# Editing a minibinder against Saccharopolyspora YbaB

The target was the conserved DNA-binding protein YbaB from Saccharopolyspora.

Target sequence: MAQPSERVQEMMRKFEEQAAQAGRLRERMQEIRGTARSADGSVSVTVAPSGAVLDLQLTAAATRQPHSSLQQSIMTAIREATQDAAQQMDETVTPVLGDRAEQFKSAFNAHTPAAPTAPPAPPRADDDDDFSDGSFLR

Starting binder: GIRRVYERILEVLRDDPELQRAARLLYEEVERWARVPPRYHQLAVDPFANLGRDFLREAPRHREELGELFFELFREAFGEEIAREIREEAR

Predicted starting complex, target first:
Amino acid sequence: MAQPSERVQEMMRKFEEQAAQAGRLRERMQEIRGTARSADGSVSVTVAPSGAVLDLQLTAAATRQPHSSLQQSIMTAIREATQDAAQQMDETVTPVLGDRAEQFKSAFNAHTPAAPTAPPAPPRADDDDDFSDGSFLR
Amino acid sequence: GIRRVYERILEVLRDDPELQRAARLLYEEVERWARVPPRYHQLAVDPFANLGRDFLREAPRHREELGELFFELFREAFGEEIAREIREEAR
């Protein structure tokens, strides 16, 4: 039978091993960058997994558009880059989940797939669908 | 927040430097995971549940108090739902 200090040391070793495995996943997730280009290549966007825009590049051709068209191209590129980051997150996480991957993907997809809408959208109907447990109770 | 709960855990364990080192490992990993988007916090449930179970086994004199403090630590970091999942998995 192991001594008490040996059991605590083994406990810490096991935790460090499990945490290192999960930690490598965590670090890979934080390094993911989503990217997208507009259809004519004149707008390029890079985002962090949080959705924060890290880079926006415009060509000279981008500035020859009307400003409203350029604004739409930028917003579309941001949405697409955000979706690209989310897809990379899913691809990174799925192999680690094993038997639970399908449940996690369902929850993740419910959170993510509502992102691509054309601007400027009115208030979304999904918020209205939650009315019975929502706005007056919150 | 989570640091104040961690300091209370260290106070409970003031006479056990090895368990204090284990508590530090727990705290440092909680901090790392708290920076991850909340929708992924479930990925940490199993390692935290395993550590919590083993920890309480090695500290039977403090089992109830440490159990409550671990729950509070996880609740502060991850919210009540994830903290409950960690506790249920640790059973």
């Amino acid at each position: 039978m192991a001594q008490p200090s040996e059991r605590v040391q083994e406990m810490m070793r096991k935790f460090e091993e499990q945490a290192a495995q999960a930690g490598r996943l965590r670090e890979r997730m934080q390094e993911i960058r989503g990217t997208a280009r507009s259809a004519d290549g004149s707008v390029s966007v890079t985002v962090a997994p949080s959705g924060a825009v890290l880079d926006l590049q415009l060509t000279a051709a981008a500035t020859r558009q009307p400003h409203s068209s350029l604004q739409q191209s930028i917003m579309t590129a941001i949405r697409e880059a955000t979706q690209d980051a989310a897809q990379q997150m899913d691809e990174t996480v799925t192999p680690v989940l094993g038997d639970r991957a399908e449940q996690f993907k369902s929850a993740f997809n419910a959170h993510t797939p509502a992102a691509p809408t054309a601007p400027p959208a009115p208030p979304r109907a999904d918020d209205d669908d939650d009315f019975s447990d929502g706005s007056f109770l919150r | 927040g989570i640091r104040r709960v961690y300091e209370r855990i260290l106070e409970v364990l003031r006479d056990d430097p090895e368990l204090q080192r284990a508590a530090r490992l727990l705290y440092e990993e909680v901090e790392r995971w708290a920076r991850v988007p909340p929708r992924y916090h479930q990925l940490a449930v199993d390692p935290f549940a395993n550590l919590g179970r083993d920890f309480l086994r090695e500290a039977p004199r403090h089992r109830e108090e440490l159990g409550e403090l671990f729950f509070e630590l996880f609740r502060e970091a991850f919210g009540e739902e994830i903290a409950r999942e960690i506790r249920e998995e640790a059973r």

All structures and binding changes here came from a model's predictions for each variant, and none was measured.

## Charged positions on the binder's helices 2 and 3

Adding E18D and R32M to the starting binder, the first template, weakened predicted binding. Both sat in helix 2. The binder's E18 had touched the target's S5 and hydrogen-bonded to its Q9, whereas the shorter aspartate only grazed V8 and M12. Methionine at 32 removed a positive charge beside the target's R26 and lay against A22 and R26. That looked chemically reasonable, but the pose shifted and the edits' effects could not be separated.

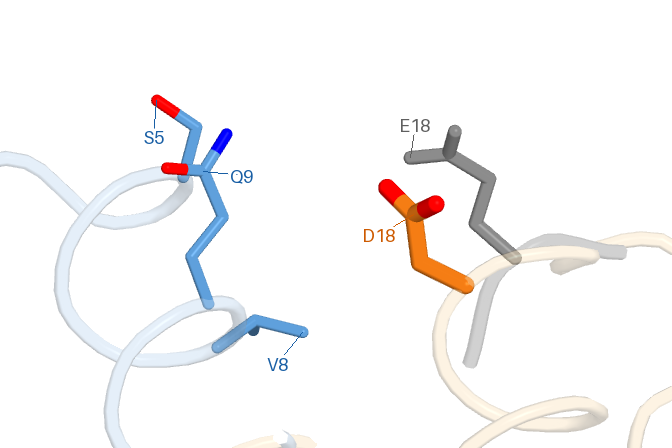
E18D beside the target's S5, V8 and Q9, with the old side chain gray, the new one orange and target residues blue. Here and below, any dashes link polar atoms that lie close in one sampled model; some don't hold up in repeat predictions, and the text doesn't count them.

The candidate with E29S and D54Y showed far poorer predicted binding. In the template, E29 on helix 2 touched the target's F15 and A19 and formed a salt bridge with R26, while D54 on helix 3 touched M11 and paired with K14. Neither replacement could keep a salt bridge, a plausible cause, but the model could not place this candidate reliably.

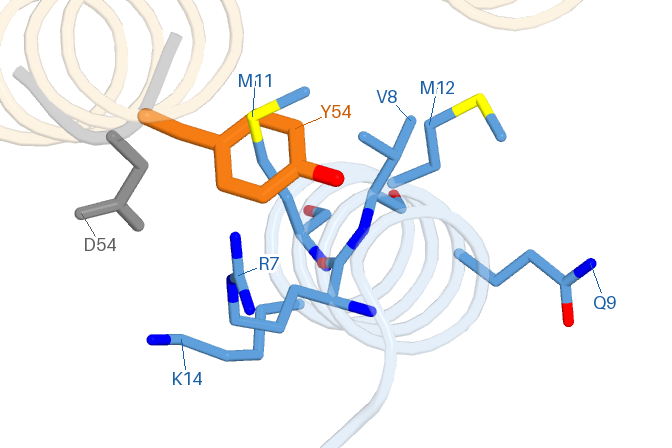
D54Y near the target's M11 and K14, with the variant laid onto the earlier design's pose.

## Around the target's F108, M29 and F15

There was reason to expect much stronger binding from R39Q. Near the start of helix 3, the neutral glutamine met the target's F108 and H111, just as arginine had. The changes came nearby, as the pose shifted: the binder's Y40 left the target's M89 and gained R26 and Q30, and its L43 also reached R26. Perhaps a shorter, uncharged side chain let the helix seat better. This candidate became the template.

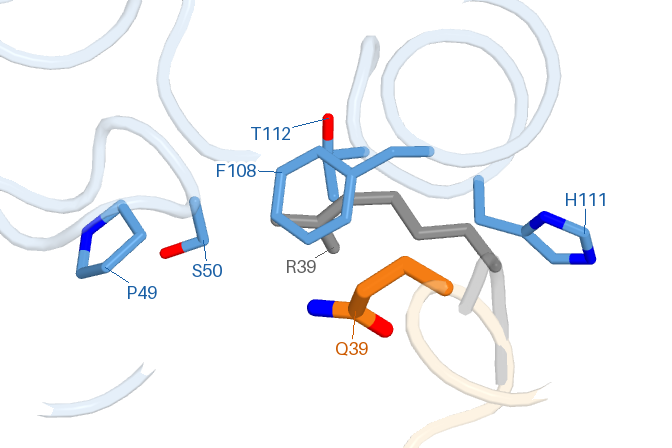
R39Q with the target's F108, H111 and neighboring residues.

In silico, affinity declined with E29T. The glutamate, by now without its salt bridge, had rested on the target's F15 and A19. Threonine hydrogen-bonded to the F15 backbone and touched Q18 and A19, but the pose moved. The binder's W33 and V36 lost the target's R26, and its Q39 lost F108, losses that may have outweighed the new bond.

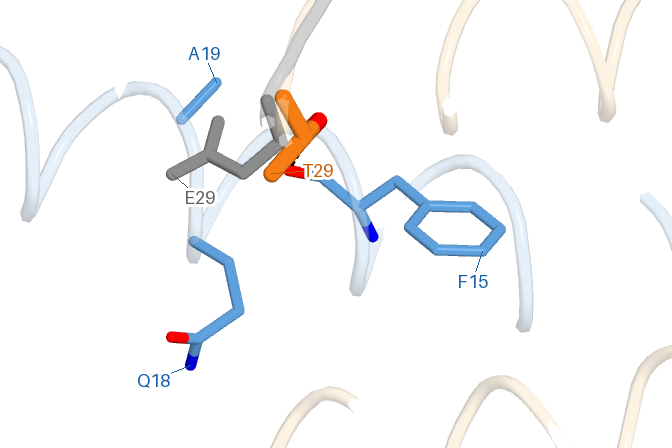
E29T near the target's F15, Q18 and A19, with the old binder laid onto the new pose.

Putting L43G into the template was predicted to weaken binding. This helix 3 leucine had nestled among the target's L25, R26, M29, L97 and F104, while glycine only skimmed A22 and F104. The edit probably left a mostly hydrophobic pocket empty, and glycine can also destabilize a helix.

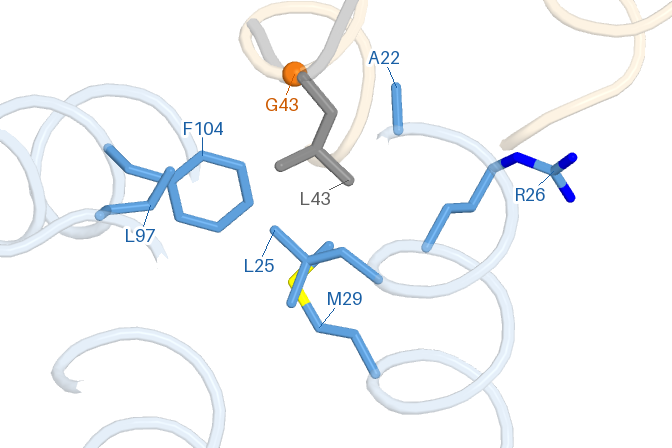
L43G among the target's A22, L25, R26, M29, L97 and F104.

The A22K and L26A candidate showed much poorer computed binding. In helix 2, lysine still touched the target's M12, and alanine brushed F15 as leucine had, but the binder's L51 lost the target's M11. A long, charged residue may have suited the methionine surface badly, or trimming L26 may have loosened the binder's own packing. The contacts did not settle which.

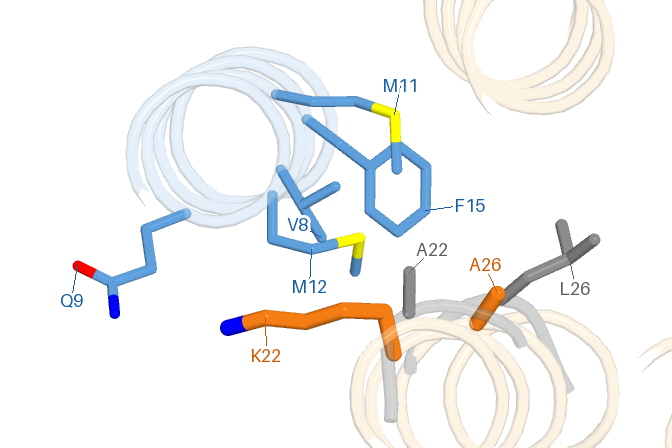
A22K and L26A near the target's M11, M12 and F15.

## Along the binder's helix 3

Binding was expected to be weaker with E58D and E85L. At 58 on helix 3, aspartate kept the salt bridge with the target's R7 but lost V8. At 85 on helix 5, leucine gave up a hydrogen bond to the target's Q103 and found no lasting partner. The pose also shifted, taking the binder's Y40 off R26 and Q30 and its Q39 off H111. Either edit could have been responsible.

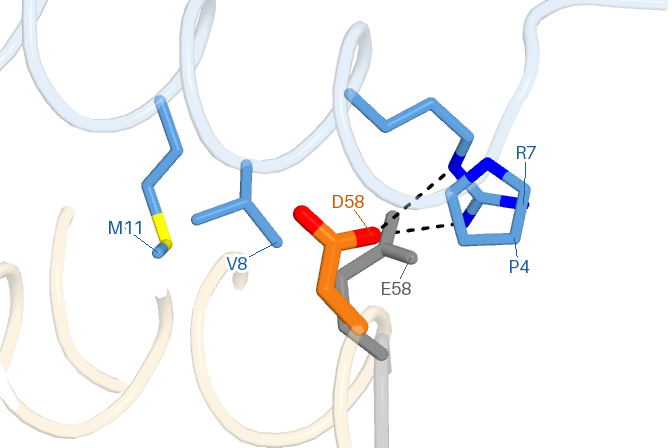
E58D near the target's P4, R7, V8 and M11.

In silico, L51F left affinity on par with the template. Leucine touched the target's M11 and F15, and phenylalanine added M12. This hydrophobic patch evidently had room for a ring but offered no clear reward for it, so the template stayed unchanged.

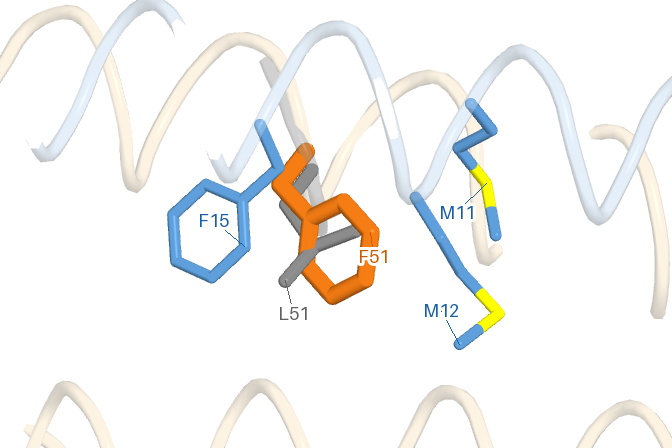
L51F against the target's M11, M12 and F15.

Adding P38E made modelled binding weaker. Proline had leaned on the target's H111, and glutamate kept that contact and added a hydrogen bond. Although the binder's E18 and E29 also gained polar contacts, its Y40 lost the target's R26 and Q30, and its L43 lost R26. Proline's rigidity may have helped position the start of helix 3.

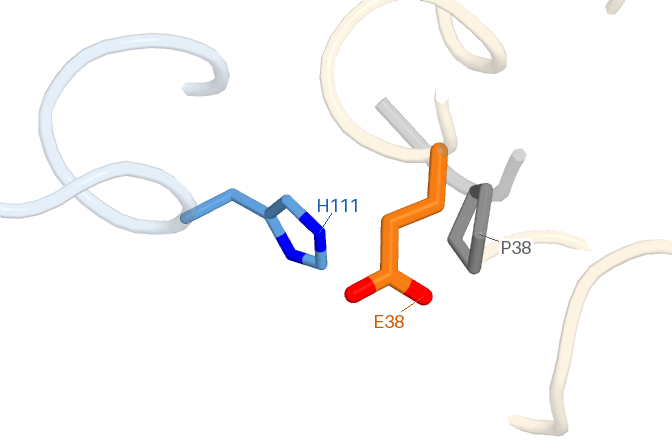
P38E beside the target's H111.

The candidate carrying E18L and E58D showed far poorer predicted binding. Leucine at 18 settled on the target's V8, where glutamate had made only glancing contacts. Aspartate at 58 lost V8 and the R7 salt bridge and touched M11 instead, while the binder's D54 lost its bridge to K14. E58D had now appeared in two weaker candidates, which suggested that glutamate's reach mattered, though the edit was never tested alone.

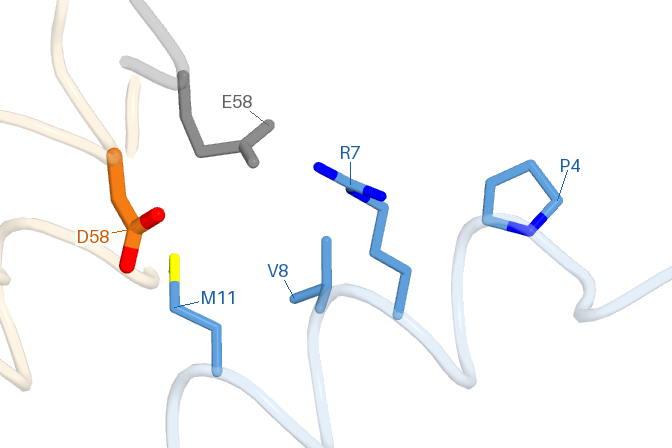
E58D with the target's P4, R7, V8 and M11.

There was reason to expect weaker binding from P47L. Leucine met the same target residues as proline, F15, Q18 and A19, but the pose moved. The binder's Y40 lost the target's R26 and Q30, its Q42 lost F104, and its R32 came close to the like-charged R26. The extra bulk or altered backbone may have displaced helix 3.

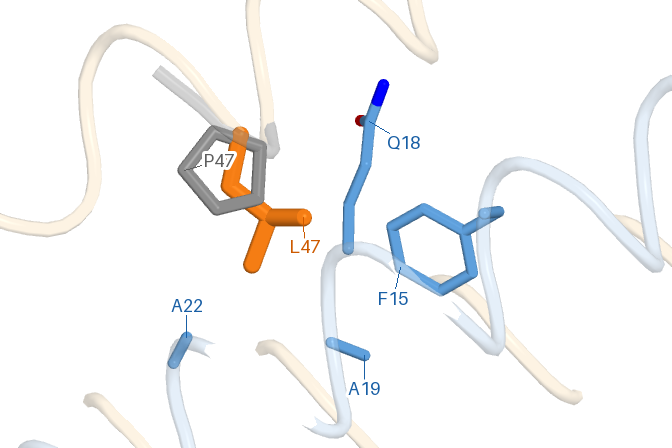
P47L near the target's F15, Q18, A19 and A22.

## The binder's loop and the contacts on either side

In silico, V36Q and D46P together improved affinity over the template. In the loop before helix 3, valine had simply rested against the target's R26, whereas glutamine also hydrogen-bonded to it, a natural role for an amide beside arginine. Proline at 46 gave up aspartate's salt bridge with the target's R100 and only brushed Q18 and R100. The binder's E18 also regained its bond to Q9. Neither edit was isolated, and both were carried into the new template.

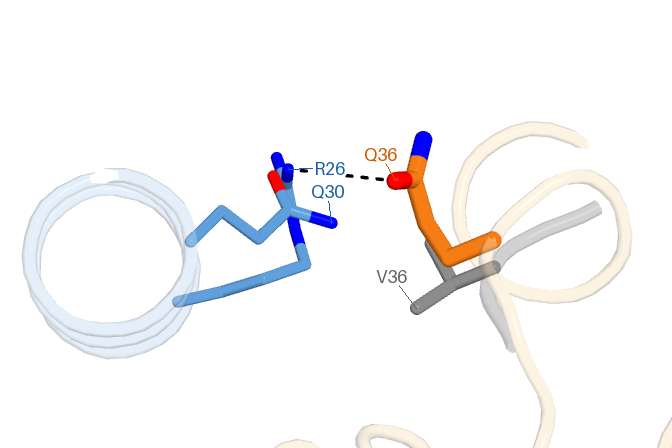
V36Q beside the target's R26 and Q30.

Adding E18A made no real difference to predicted binding. Alanine traded the hydrogen bond with the target's Q9 for contact with V8, so that bond appeared dispensable. This also cautioned against blaming position 18 for the earlier paired results.

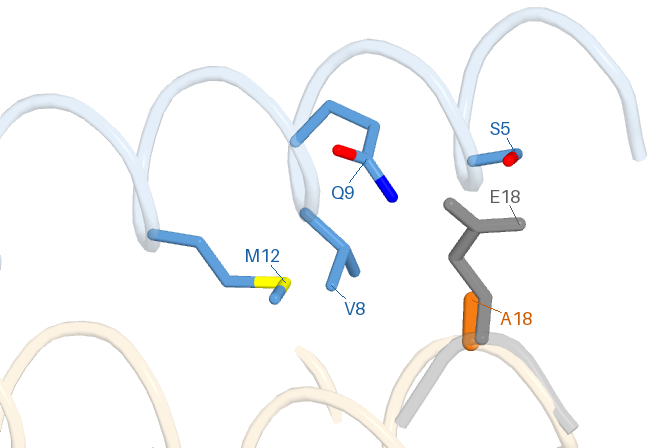
E18A near the target's S5, V8, Q9 and M12.

The L51F and E85Q candidate showed essentially unchanged computed binding. Phenylalanine again added the target's M12 to M11 and F15, while glutamine lost the faint contact that E85 had with the target's Q103. Neither change was kept.

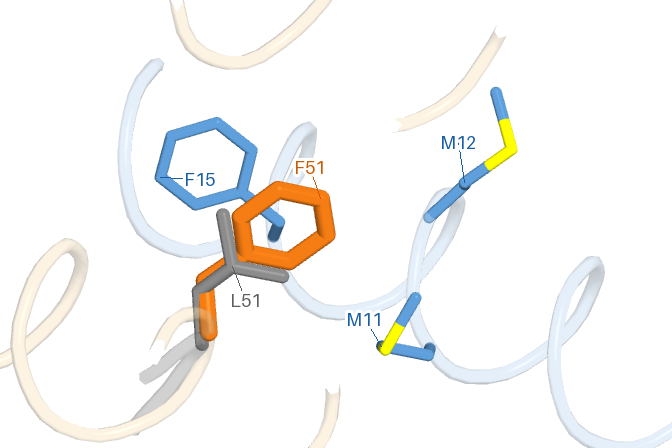
L51F with the target's M11, M12 and F15.

Binding was expected to be neither stronger nor weaker with P46L. Proline had skimmed the target's Q18 and R100, and leucine skimmed only R100. Proline itself therefore seemed unnecessary at 46, although this did not show whether removing the aspartate had helped.

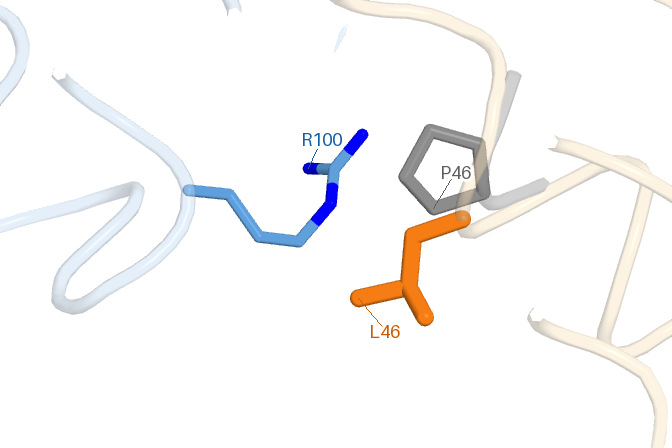
P46L near the target's R100.

## The target's M12, F15 and Q103

In silico, the candidate with E29I and E85Q was on par with the template. Isoleucine covered the target's F15 and A19 as glutamate had, glutamine stayed loosely beside Q103, and the binder's W33 gained the target's G23. Position 29 apparently needed no charge. Given the threonine result, enough nonpolar surface may have been what counted.

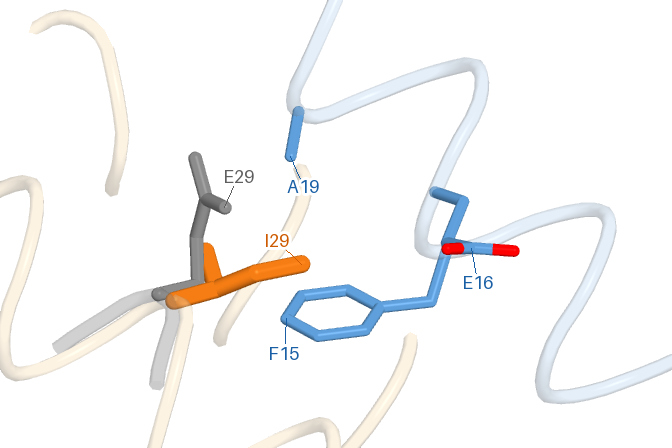
E29I near the target's F15, E16 and A19.

Adding R21L and L25Y to helix 2 weakened predicted binding. Position 21 stayed marginal, brushing the target's M12 and now P4. Tyrosine at 25 kept M12 but exchanged E16 for F15. Despite new contacts elsewhere, the binder's L19 lost the target's V8, its A22 lost M12, and its E18 lost the bond to Q9. The larger ring may have propped the helix away, but R21L could also have contributed.

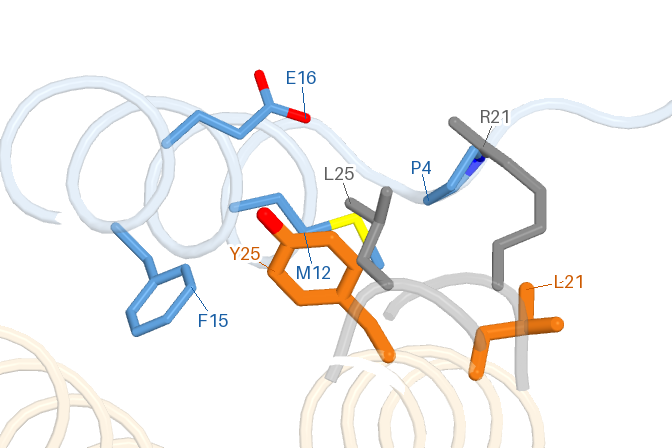
R21L and L25Y near the target's P4, M12, F15 and E16.

L51F, alone on this template, showed about the same modelled binding. The ring once more reached the target's M12 alongside M11 and F15, while the binder's L43 lost the target's L25. Again, wider contact brought no clear gain.

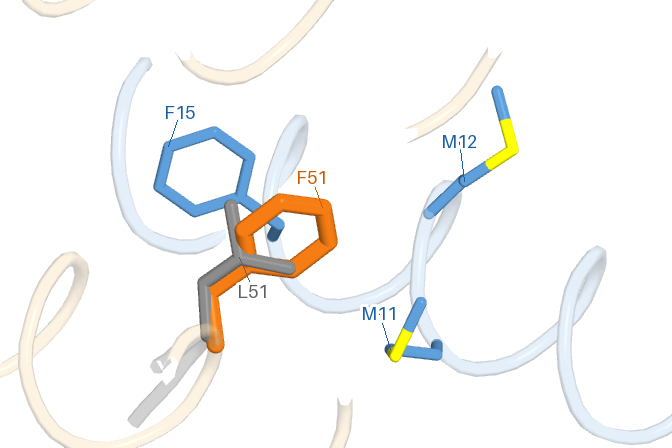
L51F beside the target's M11, M12 and F15.

There was reason to expect little change in binding from E85Q alone. Glutamine formed a hydrogen bond with the target's Q103, which glutamate had hardly reached. Such a peripheral bond may have been worth little more than the bonds to water it replaced.

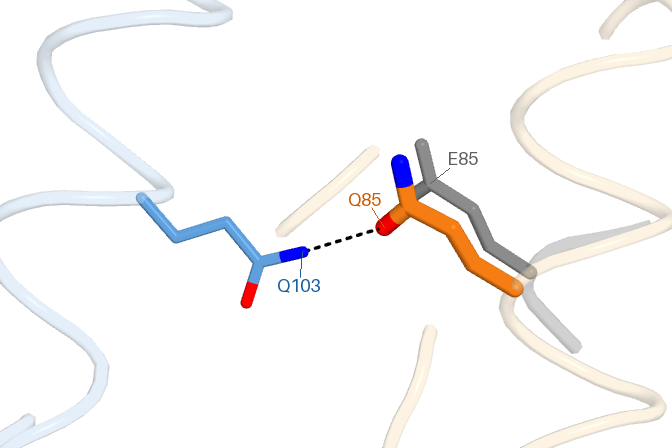
E85Q beside the target's Q103.

## The whole interface

The best design overall carried V36Q, R39Q and D46P. Its predicted binding was far better than the starting binder's, and its interface was modelled with confidence.

Final binder: GIRRVYERILEVLRDDPELQRAARLLYEEVERWARQPPQYHQLAVPPFANLGRDFLREAPRHREELGELFFELFREAFGEEIAREIREEAR

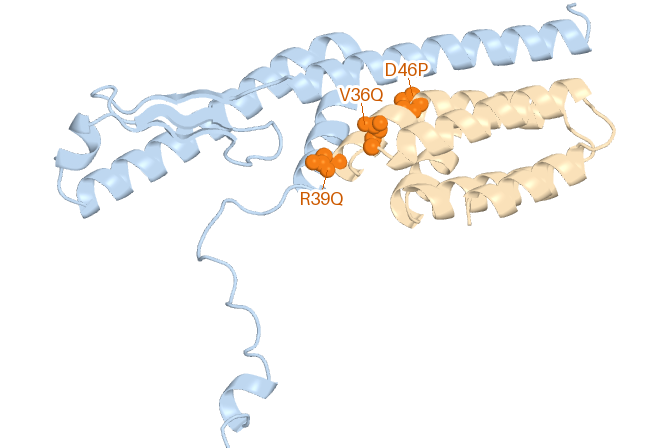
The final complex, with the target pale blue, the binder pale orange and the side chains that differ from the start as orange spheres.

The predictions favored a hydrophobic anchor at binder position 43, with leucine filling the pocket around the target's L25, M29, L97 and F104. Beside it, they favored glutamine over arginine at 39, prolines at 38 and 47, and Y40 lying against the target's R26 and Q30, contacts lost in several weaker candidates. Glutamine at 36 suited R26, though its benefit was seen only together with D46P.

Along the target's V8, M11, M12 and F15, the preferred designs kept the binder's nonpolar L19, A22, L25 and L51, with phenylalanine equally acceptable at 51. They also kept D54 and E58 opposite the target's K14 and R7, although the evidence for those came from paired edits. Alanine at 18, isoleucine at 29, leucine at 46 and glutamine at 85 were tolerated.

The predictions argued against emptying the position 43 pocket or putting a small polar residue at 29 and, less firmly, against enlarging 22 or 25 or shortening 58. They did not favor an extra hydrogen bond when it came at the cost of the surrounding packing.